Researcher: The target is a PilZ domain-containing protein from Pseudomonadaceae.

Target sequence: MVGKSVQATMLVPRSNGRGLIFSEVRVVRAFDYPIAGRSFRFAIHPPVAPLGRVAYVISEFKTGRQCGLLHMKAKRRLISAAERHLAEVVRVQGETELVRLIEQTQAEGTLNDY

Starting antibody Fv: VH: QVQLQESGPGLVKPSETLSLTCTVSGFSVSDYNNHWVRQAPGKGLEWLGVIKNDGTTHYNTPFTSRLTISVDTSKNQFSLKLSSVTAADTAVYYCARSQHMALEHWGQGTLVTVSS VL: EIVLTQSPDFQSVTPKEKVTITCRASQSVGYQLHWYQQKPDQSPKLLIKHAALLESGIPSRFSGSGSGTDFTLTINSLEAEDAATYYCQQSYSSIRTFGQGTKLEIK

The two are predicted to dock like this:
């Protein structure tokens, strides 16, 4: 499954315990994912700093909020792996609650255009 | 590598439609949000509107009845049309791209004079 | 409409001095406040995004701070090339707005 054309970078939030700071990361893949009839964009990018064996992070695109981690290094199946992770998040959280959380986070602070 | 370039007539008669095109390179026009901003001689910056990558538009309130922003993906361009112009629409017009909500990349600007 | 009010409108400054420009928003914009520099006959150039994030290639003498309604752009040691007009701009609303501008001149 091939995603749409990819923006080169995105901002992700980090907390330093005193407030938010923002870091720029390279977008490796982006894709749209339907939840409860709504379409949301997610990005797959390297972690801001080395994080054990984590190769990639899954983030909600507009806010840069982390939604998952991927340990695989091969780029070929990244979108499929991220979609499987999101399907599990939906199963655990429920579609309605997940949409509410995503939209609440977007209302609190959007960092990236799409 | 990212470039935006405005083009169009530099002189427009009152009551006619101002039409400008922004040709972009180094990115696909459909992957980012693209904006128009203008600056009357000696004045500040005025945001006109945006066309988002999904085709939706937002226009600054004074322009909602006169402004149209559109995209042509096959030519990698987005355009501005401003109808019923007056001398008050004389300005330098800039196209710009946003990526992280700010206007990170700007064209060089093109002066449009509205005069009889 | 979110109105951004800059202070001062104009300032004449001696090289090497510290310059502070403020931007006040009519309502909270969170961190979604950006700063631009415009030199005569040039396009605006992004300096700082999201209140404090310095854009790549911008000298470290420029810094930004603030959140909510009160924001500050600081130039720590003014250089002659910094003579320009400075604008704040918010992206919290889908309808963006700019401040009226602050013109800096060199004495």
């Amino acid at each position: 499954m091939v995603g749409k054309s990819v923006q080169a970078t995105m901002l992700v939030p980090r907390s330093n315990g005193r407030g938010l700071i923002f870091s720029e990361v390279r977008v490796v893949r982006a894709f749209d994912y339907p939840i409860a009839g709504r379409s949301f964009r997610f990005a797959i990018h390297p972690p801001v700093a080395p994080l054990g064996r984590v190769a990639y992070v899954i983030s909600e695109f507009k806010t840069g909020r982390q939604c998952g981690l991927l340990h695989m290094k091969a780029k070929r199946r990244l979108i499929s792996a991220a979609e499987r992770h999101l399907a599990e998040v939906v199963r655990v959280q429920g579609e309605t609650e997940l949409v509410r959380l995503i939209e609440q986070t977007q209302a609190e602070g959007t960092l990236n255009d799409y | 590598q990212v470039q935006l370039q405005e083009s169009g007539p530099g002189l427009v008669k009152p009551s006619e439609t101002l039409s400008l095109t922004c040709t972009v390179s180094g990115f696909s026009v459909s992957d980012y949000n693209n904006h128009w901003v203008r600056q009357a001689p000696g004045k500040g910056l005025e945001w006109l509107g945006v066309i988002k990558n999904d085709g939706t538009t937002h226009y600054n309130t004074p322009f909602t009845s006169r402004l149209t922003i559109s995209v042509d993906t096959s030519k990698n361009q987005f355009s501005l049309k401003l109808s019923s112009v007056t001398a008050a629409d004389t300005a330098v017009y800039y196209c710009a791209r946003s990526q992280h909500m700010a206007l990170e990349h700007w064209g060089q600007g093109t002066l449009v004079t509205v005069s009889s | 409409e979110i109105v951004l009010t800059q202070s001062p409108d104009f300032q004449s400054v001696t090289p090497k001095e510290k310059v502070t420009i403020t931007c006040r928003a009519s309502q909270s914009v969170g961190y979604q406040l950006h700063w631009y520099q415009q030199k005569p006959d040039q396009s605006p150039k992004l300096l700082i995004k999201h209140a404090a994030l310095l854009e790549s290639g911008i000298p470290s003498r420029f810094s930004g701070s603030g959140s909510g309604t009160d924001f500050t752009l600081t130039i720590n040691s003014l250089e002659a090339e910094d003579a320009a007009t400075y604008y704040c701009q918010q992206s919290y609303s889908s309808i963006r707005t700019f401040g009226q501008g602050t013109k800096l001149e060199i004495k």

Modeller: All structures here are modelled, and their binding effects are predicted rather than measured.

Researcher: Numbering each chain sequentially, with H: for heavy, L: for light and no prefix for the target, what does L:G30->R do?

Modeller: It is computed to be favorable and becomes the baseline. The glycine in CDR-L1 has no consistent partner, whereas arginine lies against E108 and hydrogen-bonds to its backbone. A long, positive side chain plausibly suits this acidic spot, at least in this background.

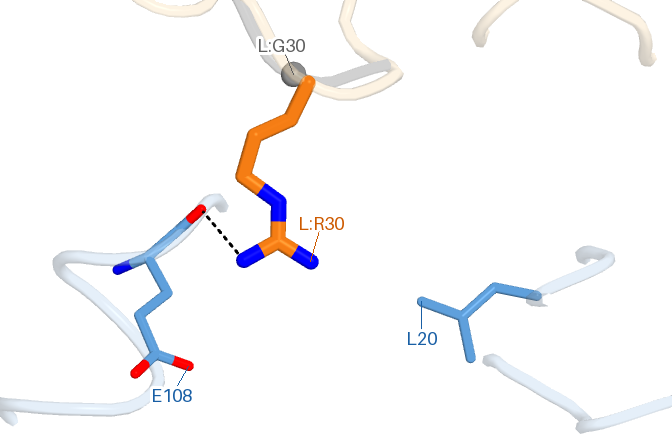
L:G30->R near L20 and E108, with the old side chain gray, the new one orange and target residues blue. Throughout, dashed lines are the polar contacts of just the one model drawn; the text goes by what most predictions agree on, which may be fewer bonds.

Researcher: What about L:R30->K/L:Q32->L/L:H50->Y?

Modeller: This mutant is computed to be strongly unfavorable. In the baseline, L:R30 and L:Q32 bond to the backbones of E108 and T110, while L:H50 in CDR-L2 rests on L11, F22 and L111. The mutant cannot be placed reliably, so its contacts are unknown and no single swap can be blamed.

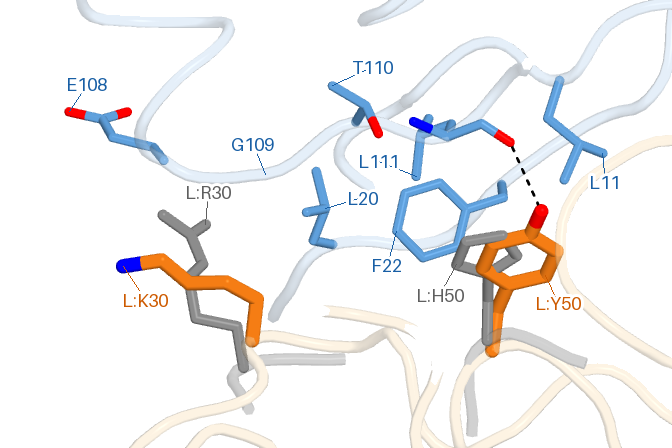
L:H50->Y and L:R30->K, with target residues including L11, F22, E108 and L111.

Researcher: And H:N53->E, in CDR-H2?

Modeller: The computed effect is neutral, so asparagine stays. Both side chains lean on Y114, and the added negative charge finds no new partner.

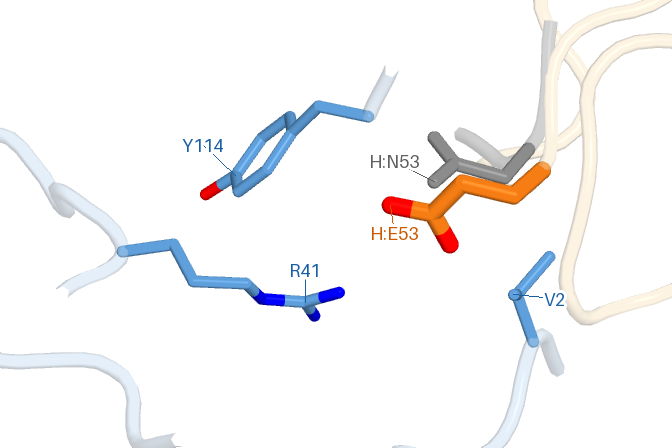
H:N53->E beside the target's V2, R41 and Y114.

Researcher: How does H:M101->D fare in CDR-H3?

Modeller: It is computed to be very unfavorable. Methionine lies along T110, L111, N112 and D113; with aspartate, no dependable binding arrangement emerges. Shortening the side chain probably sacrifices packing while putting a negative charge beside D113.

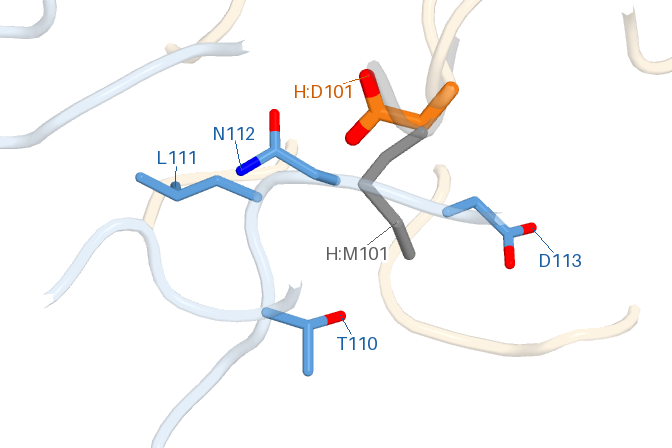
H:M101->D against the target stretch from T110 to D113.

Researcher: What happens next door, with H:H100->L?

Modeller: That is also computed to be unfavorable by a wide margin. Histidine hydrogen-bonds to both the side chain and backbone of T9 and touches M10, L11 and E24. The mutant's placement is uncertain, but a leucine side chain cannot make those bonds, which may explain the loss.

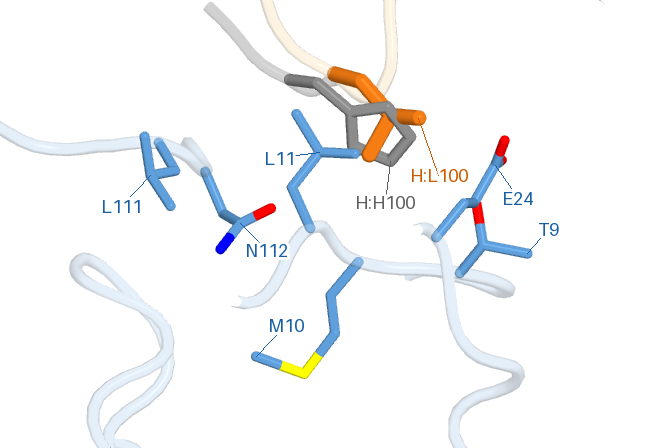
H:H100->L among target residues including T9, M10, L11 and E24.

Researcher: What does H:N53->Q give?

Modeller: A swap computed to be favorable, which joins the baseline. Glutamine keeps the Y114 contact and adds a hydrogen bond to R41. Since the similarly long glutamate brings no gain, both reach and the neutral amide may matter. Elsewhere, H:Y32 bonds to the A8 backbone and H:Q99 engages Q7, while H:D31 loses its bond to Q7.

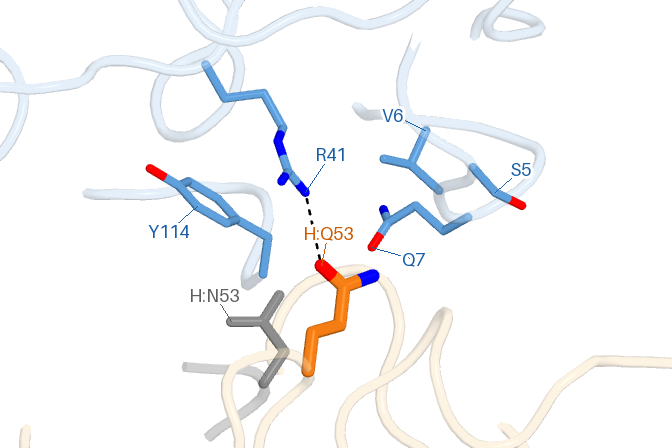
H:N53->Q with the target's Q7, R41 and Y114.

Researcher: How about H:Q99->Y/L:L53->Y?

Modeller: Together they are computed to be strongly unfavorable. H:Y99 exchanges glutamine's bonds to Q7 and the T9 side chain for bonds to the T9 and D113 backbones. L:Y53 keeps L11 and adds F22 and a bond to E24. However, H:Y32 loses Q7 and A8, and H:N33 loses D113, suggesting that the added bulk unsettles CDR-H1.

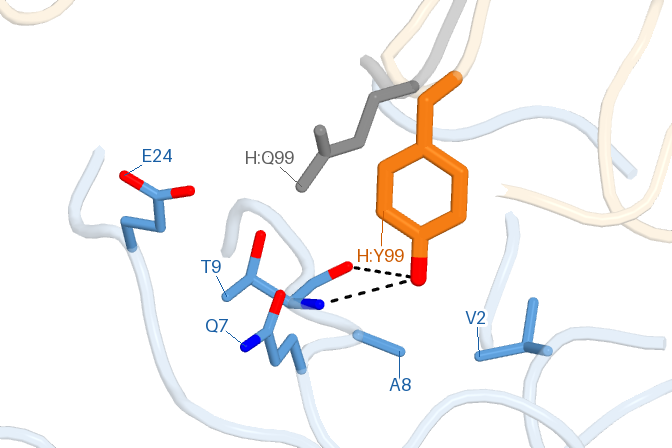
H:Q99->Y near the target's Q7, A8 and T9.

Researcher: And H:M101->Y?

Modeller: Tyrosine is computed to be unfavorable, so methionine remains. The ring keeps the contacts from L111 to D113 and bonds to T110, while L:K49 gains a salt bridge to E24. Yet H:Y32 again loses Q7 and A8, and H:N33 loses D113. Flexible methionine may fill this space with less disturbance to its neighbours.

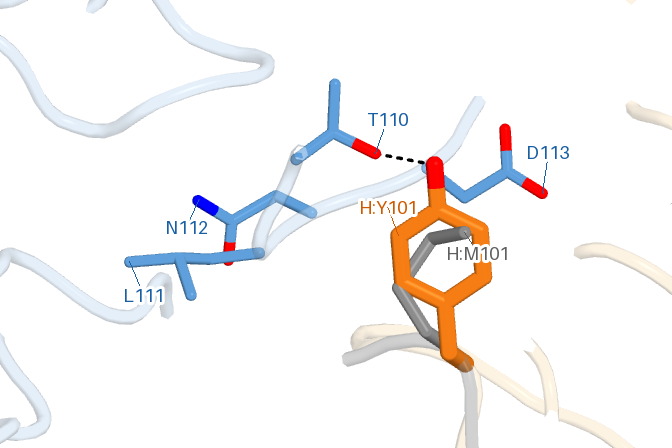
H:M101->Y alongside the target's T110, L111, N112 and D113.

Researcher: What if L:R30->G restores the starting residue?

Modeller: The computed result is essentially unchanged, and the baseline keeps arginine. Glycine gives up the E108 contacts at no clear cost. The contacts do not explain why arginine helps earlier but matters little here.

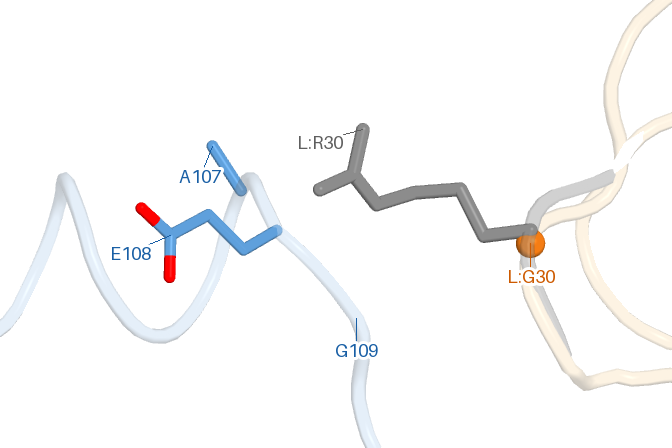
L:R30->G near the target's A107, E108 and G109.

Researcher: What comes of L:Y31->F/L:A51->I?

Modeller: The pair is computed to be favorable, and both swaps carry forward. L:Y31 has no persistent contact in the baseline, whereas phenylalanine settles against F22. Neither residue at L:51 consistently touches the target. Removing the hydroxyl may suit this hydrophobic patch, though an indirect contribution from isoleucine is also possible.

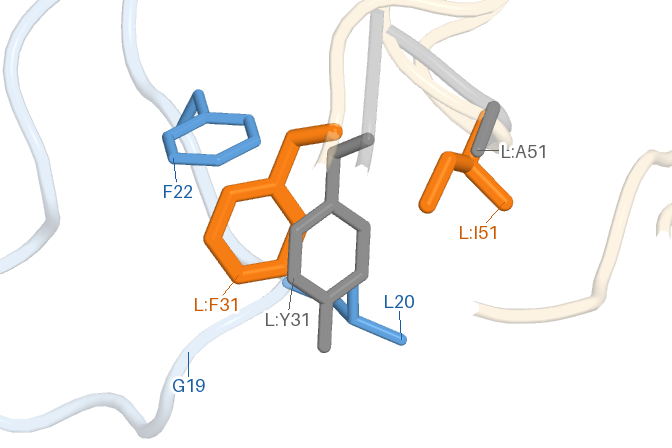
L:Y31->F/L:A51->I with the target's G19, L20 and F22.

Researcher: And H:D31->S/H:Q99->H/L:Q32->N?

Modeller: This combination is computed to be favorable and becomes the baseline. Serine only grazes S5, V6 and Q7, where aspartate makes closer contact. H:H99 keeps Q7 but loses the T9 bond, and L:N32 bonds only to the backbone of T110, dropping its side chain. The benefit may lie nearby: L:R30 gains a salt bridge to E108, L:F31 reaches T110, and L:Y92 meets G109.

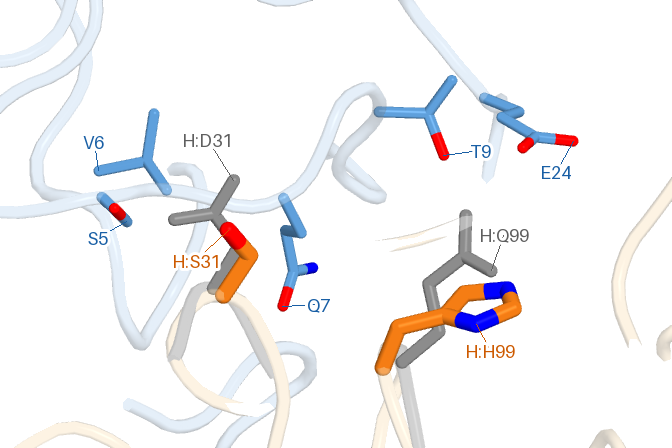
H:Q99->H and H:D31->S beside the target's S5, V6, Q7 and T9.

Researcher: How does H:Q53->W/L:F31->R/L:H50->I compare?

Modeller: It is computed to be highly unfavorable, with no trustworthy bound structure. The swaps replace the glutamine that bonds to R41 and two rings that cover F22 and L111. Any of these changes could be responsible.

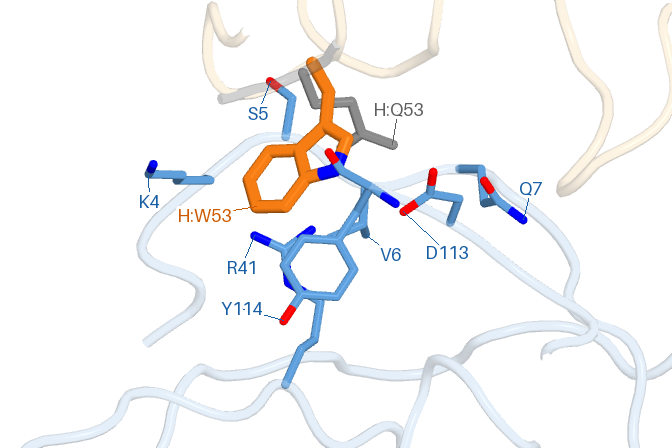
H:Q53->W, overlaid on the earlier design's pose, near the target's Q7, R41 and Y114.

Researcher: What about L:H50->L/L:R96->N?

Modeller: A large unfavorable effect is computed. Leucine still touches F22 and L111, but asparagine in CDR-L3 loses arginine's salt bridge to D113. Although H:N33 gains a bond to D113, the heavy chain loses bonds to Q7, A8 and T9. The cost may therefore be spread across the interface, and it cannot be assigned to either swap.

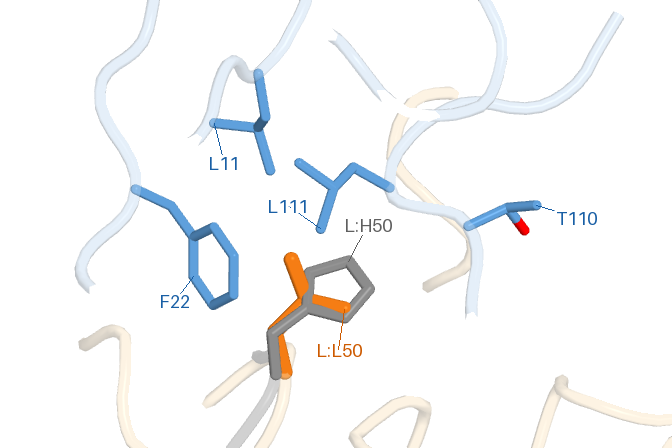
L:H50->L facing the target's L11, F22, T110 and L111.

Researcher: What is the effect of H:D54->Y/H:H99->Q?

Modeller: It is computed to be favorable, so both enter the baseline. Aspartate in CDR-H2 merely brushes K4, whereas tyrosine sits against V2 and Y114 and hydrogen-bonds to D32 and R41. The restored H:Q99 recovers its T9 bond. Tyrosine's ring and hydroxyl seem suited to this mixed surface, though either swap may contribute. Meanwhile, D113 loses its salt bridge with L:R96 and gains a bond from H:N33.

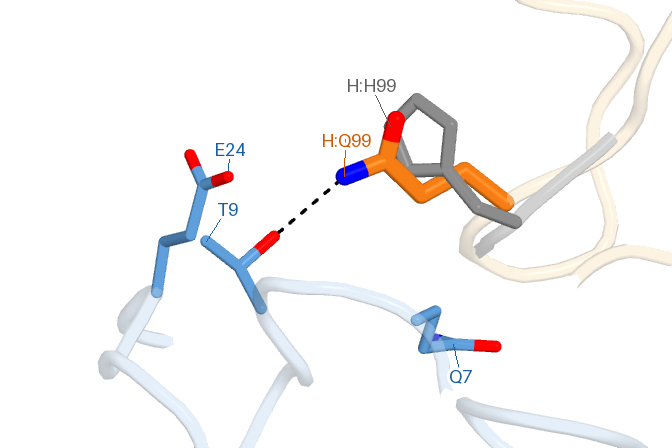
H:H99->Q with the target's Q7, T9 and E24.

Researcher: And H:S31->P, in CDR-H1?

Modeller: Proline is computed to be about equivalent, and serine stays. Both touch S5 and bond to Q7 through their own backbone. Proline's extra packing against V6 and Q7 brings no evident advantage.

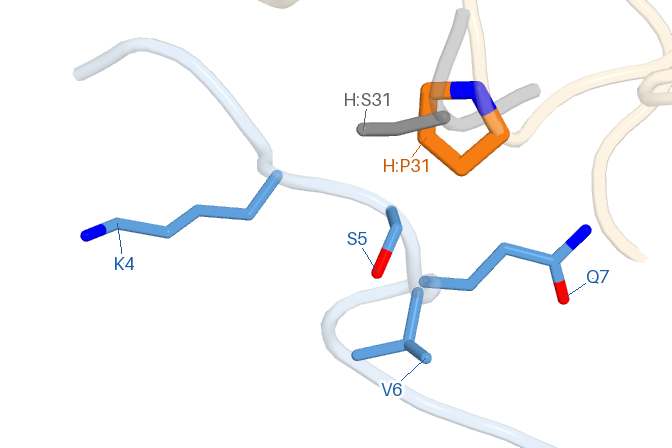
H:S31->P along the target's K4, S5, V6 and Q7.

Researcher: What does L:H50->Y do alone?

Modeller: By itself, it is computed to be unfavorable. Tyrosine keeps F22 and L111, adding L11 and a bond to the L111 backbone. But L:L53 loses L11 and H:H100 loses its bond to the T9 backbone. The larger ring may crowd its neighbours, outweighing new heavy-chain contacts with Q7 and D113.

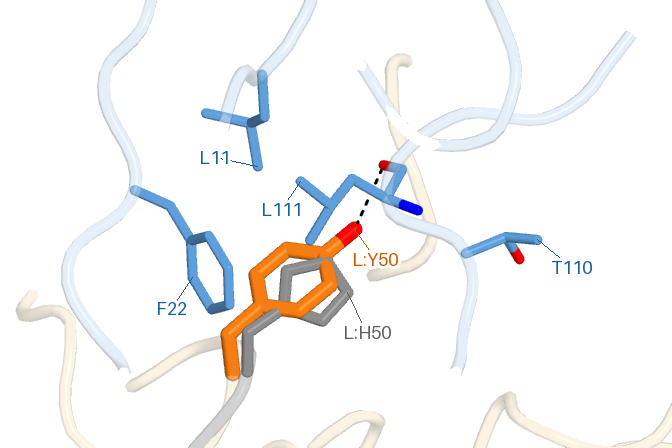
L:H50->Y amid the target's L11, F22, T110 and L111.

Researcher: How does H:Y54->E/L:R30->H/L:L53->W turn out?

Modeller: The mutant is computed to be unfavorable. H:E54 has only a backbone bond to Y114 in place of tyrosine's network. L:H30 bonds to the E108 backbone but lacks the salt bridge, while L:W53 keeps L11 and adds E24. Losing the tyrosine is a plausible cost, though it is not isolated here.

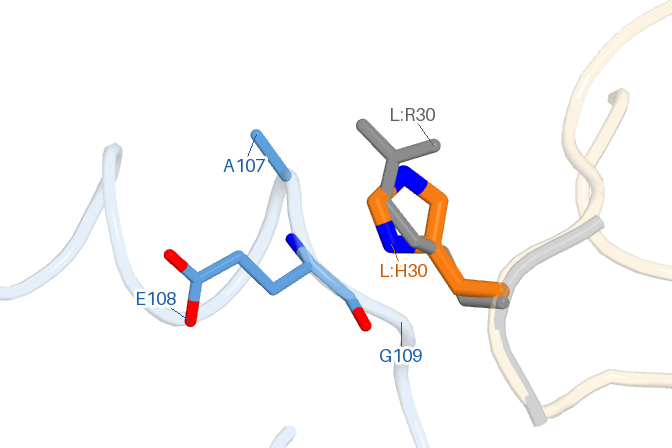
L:R30->H next to the target's A107, E108 and G109.

Researcher: And H:Y32->S/H:N33->S/L:F31->R?

Modeller: These are computed to be unfavorable, leaving the baseline intact. H:S32 loses Q7 and A8, and H:S33 keeps the D113 bond but loses Y114. L:R31 still touches F22 and L111 and bonds to the E108 and G109 backbones. D113 gains partners in H:Q99 and L:R96, but H:S31 releases S5 and H:Q99 releases Q7. A looser hold on the target's N-terminal stretch may explain the result.

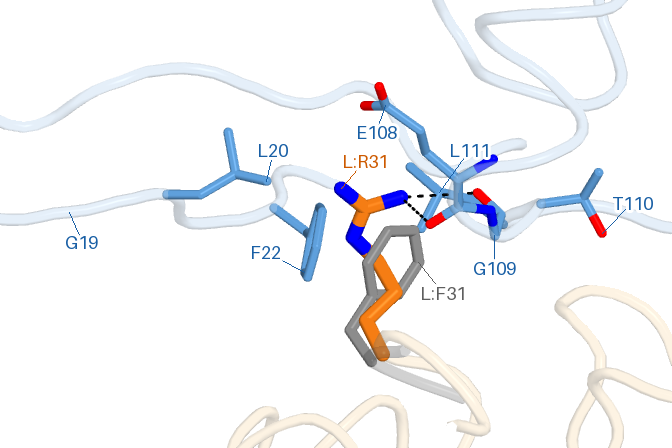
L:F31->R with target residues including F22, E108, G109 and L111.

Researcher: Which design ranks highest overall?

Modeller: The one carrying H:D31->S/H:N53->Q/H:D54->Y/L:G30->R/L:Y31->F/L:Q32->N/L:A51->I. It is computed to be far more favorable than the start, with a confidently modelled interface.

Its sequence: VH: QVQLQESGPGLVKPSETLSLTCTVSGFSVSSYNNHWVRQAPGKGLEWLGVIKQYGTTHYNTPFTSRLTISVDTSKNQFSLKLSSVTAADTAVYYCARSQHMALEHWGQGTLVTVSS VL: EIVLTQSPDFQSVTPKEKVTITCRASQSVRFNLHWYQQKPDQSPKLLIKHIALLESGIPSRFSGSGSGTDFTLTINSLEAEDAATYYCQQSYSSIRTFGQGTKLEIK

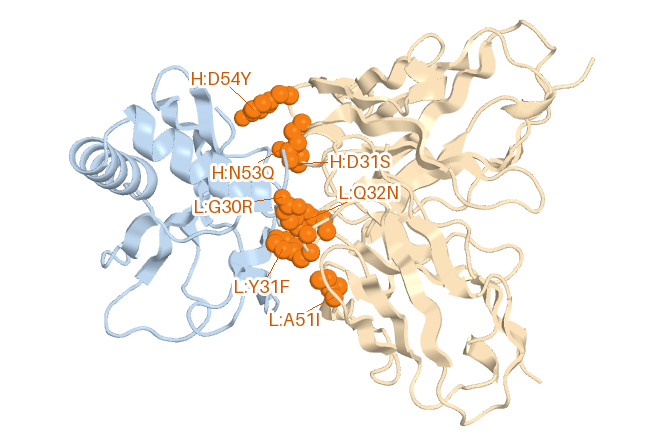
The whole final complex, with the target pale blue, the binder pale orange and side chains that differ from the start as orange spheres.

Researcher: What does this target want from a binder?

Modeller: The predictions favor a CDR-H3 that bridges the target's two ends: H:Q99 and H:H100 hydrogen-bonding around Q7 and T9, and flexible, uncharged H:M101 along T110 to D113. Beside it, they favor aromatic H:Y32 against Q7, polar H:N33 at D113, and the amide of H:Q53 and phenol of H:Y54 at R41 and Y114. H:31 accepts serine or proline.

On the light chain, the preferred design covers the hydrophobic L11, F22 and L111 patch with L:F31, L:H50 and L:L53, while L:N32 bonds to the T110 backbone. L:R30 complements E108, though its benefit varies with the background.

The predictions argue against leucine at H:100, aspartate or tyrosine at H:101, and tyrosine at L:50. Tyrosine at H:99, large aromatics at L:53, arginine at L:31 and asparagine at L:96 are suspect, but appear only in combinations. Above all, avoid bulk that gains local contacts while loosening the heavy chain's hold on Q7, A8 and T9.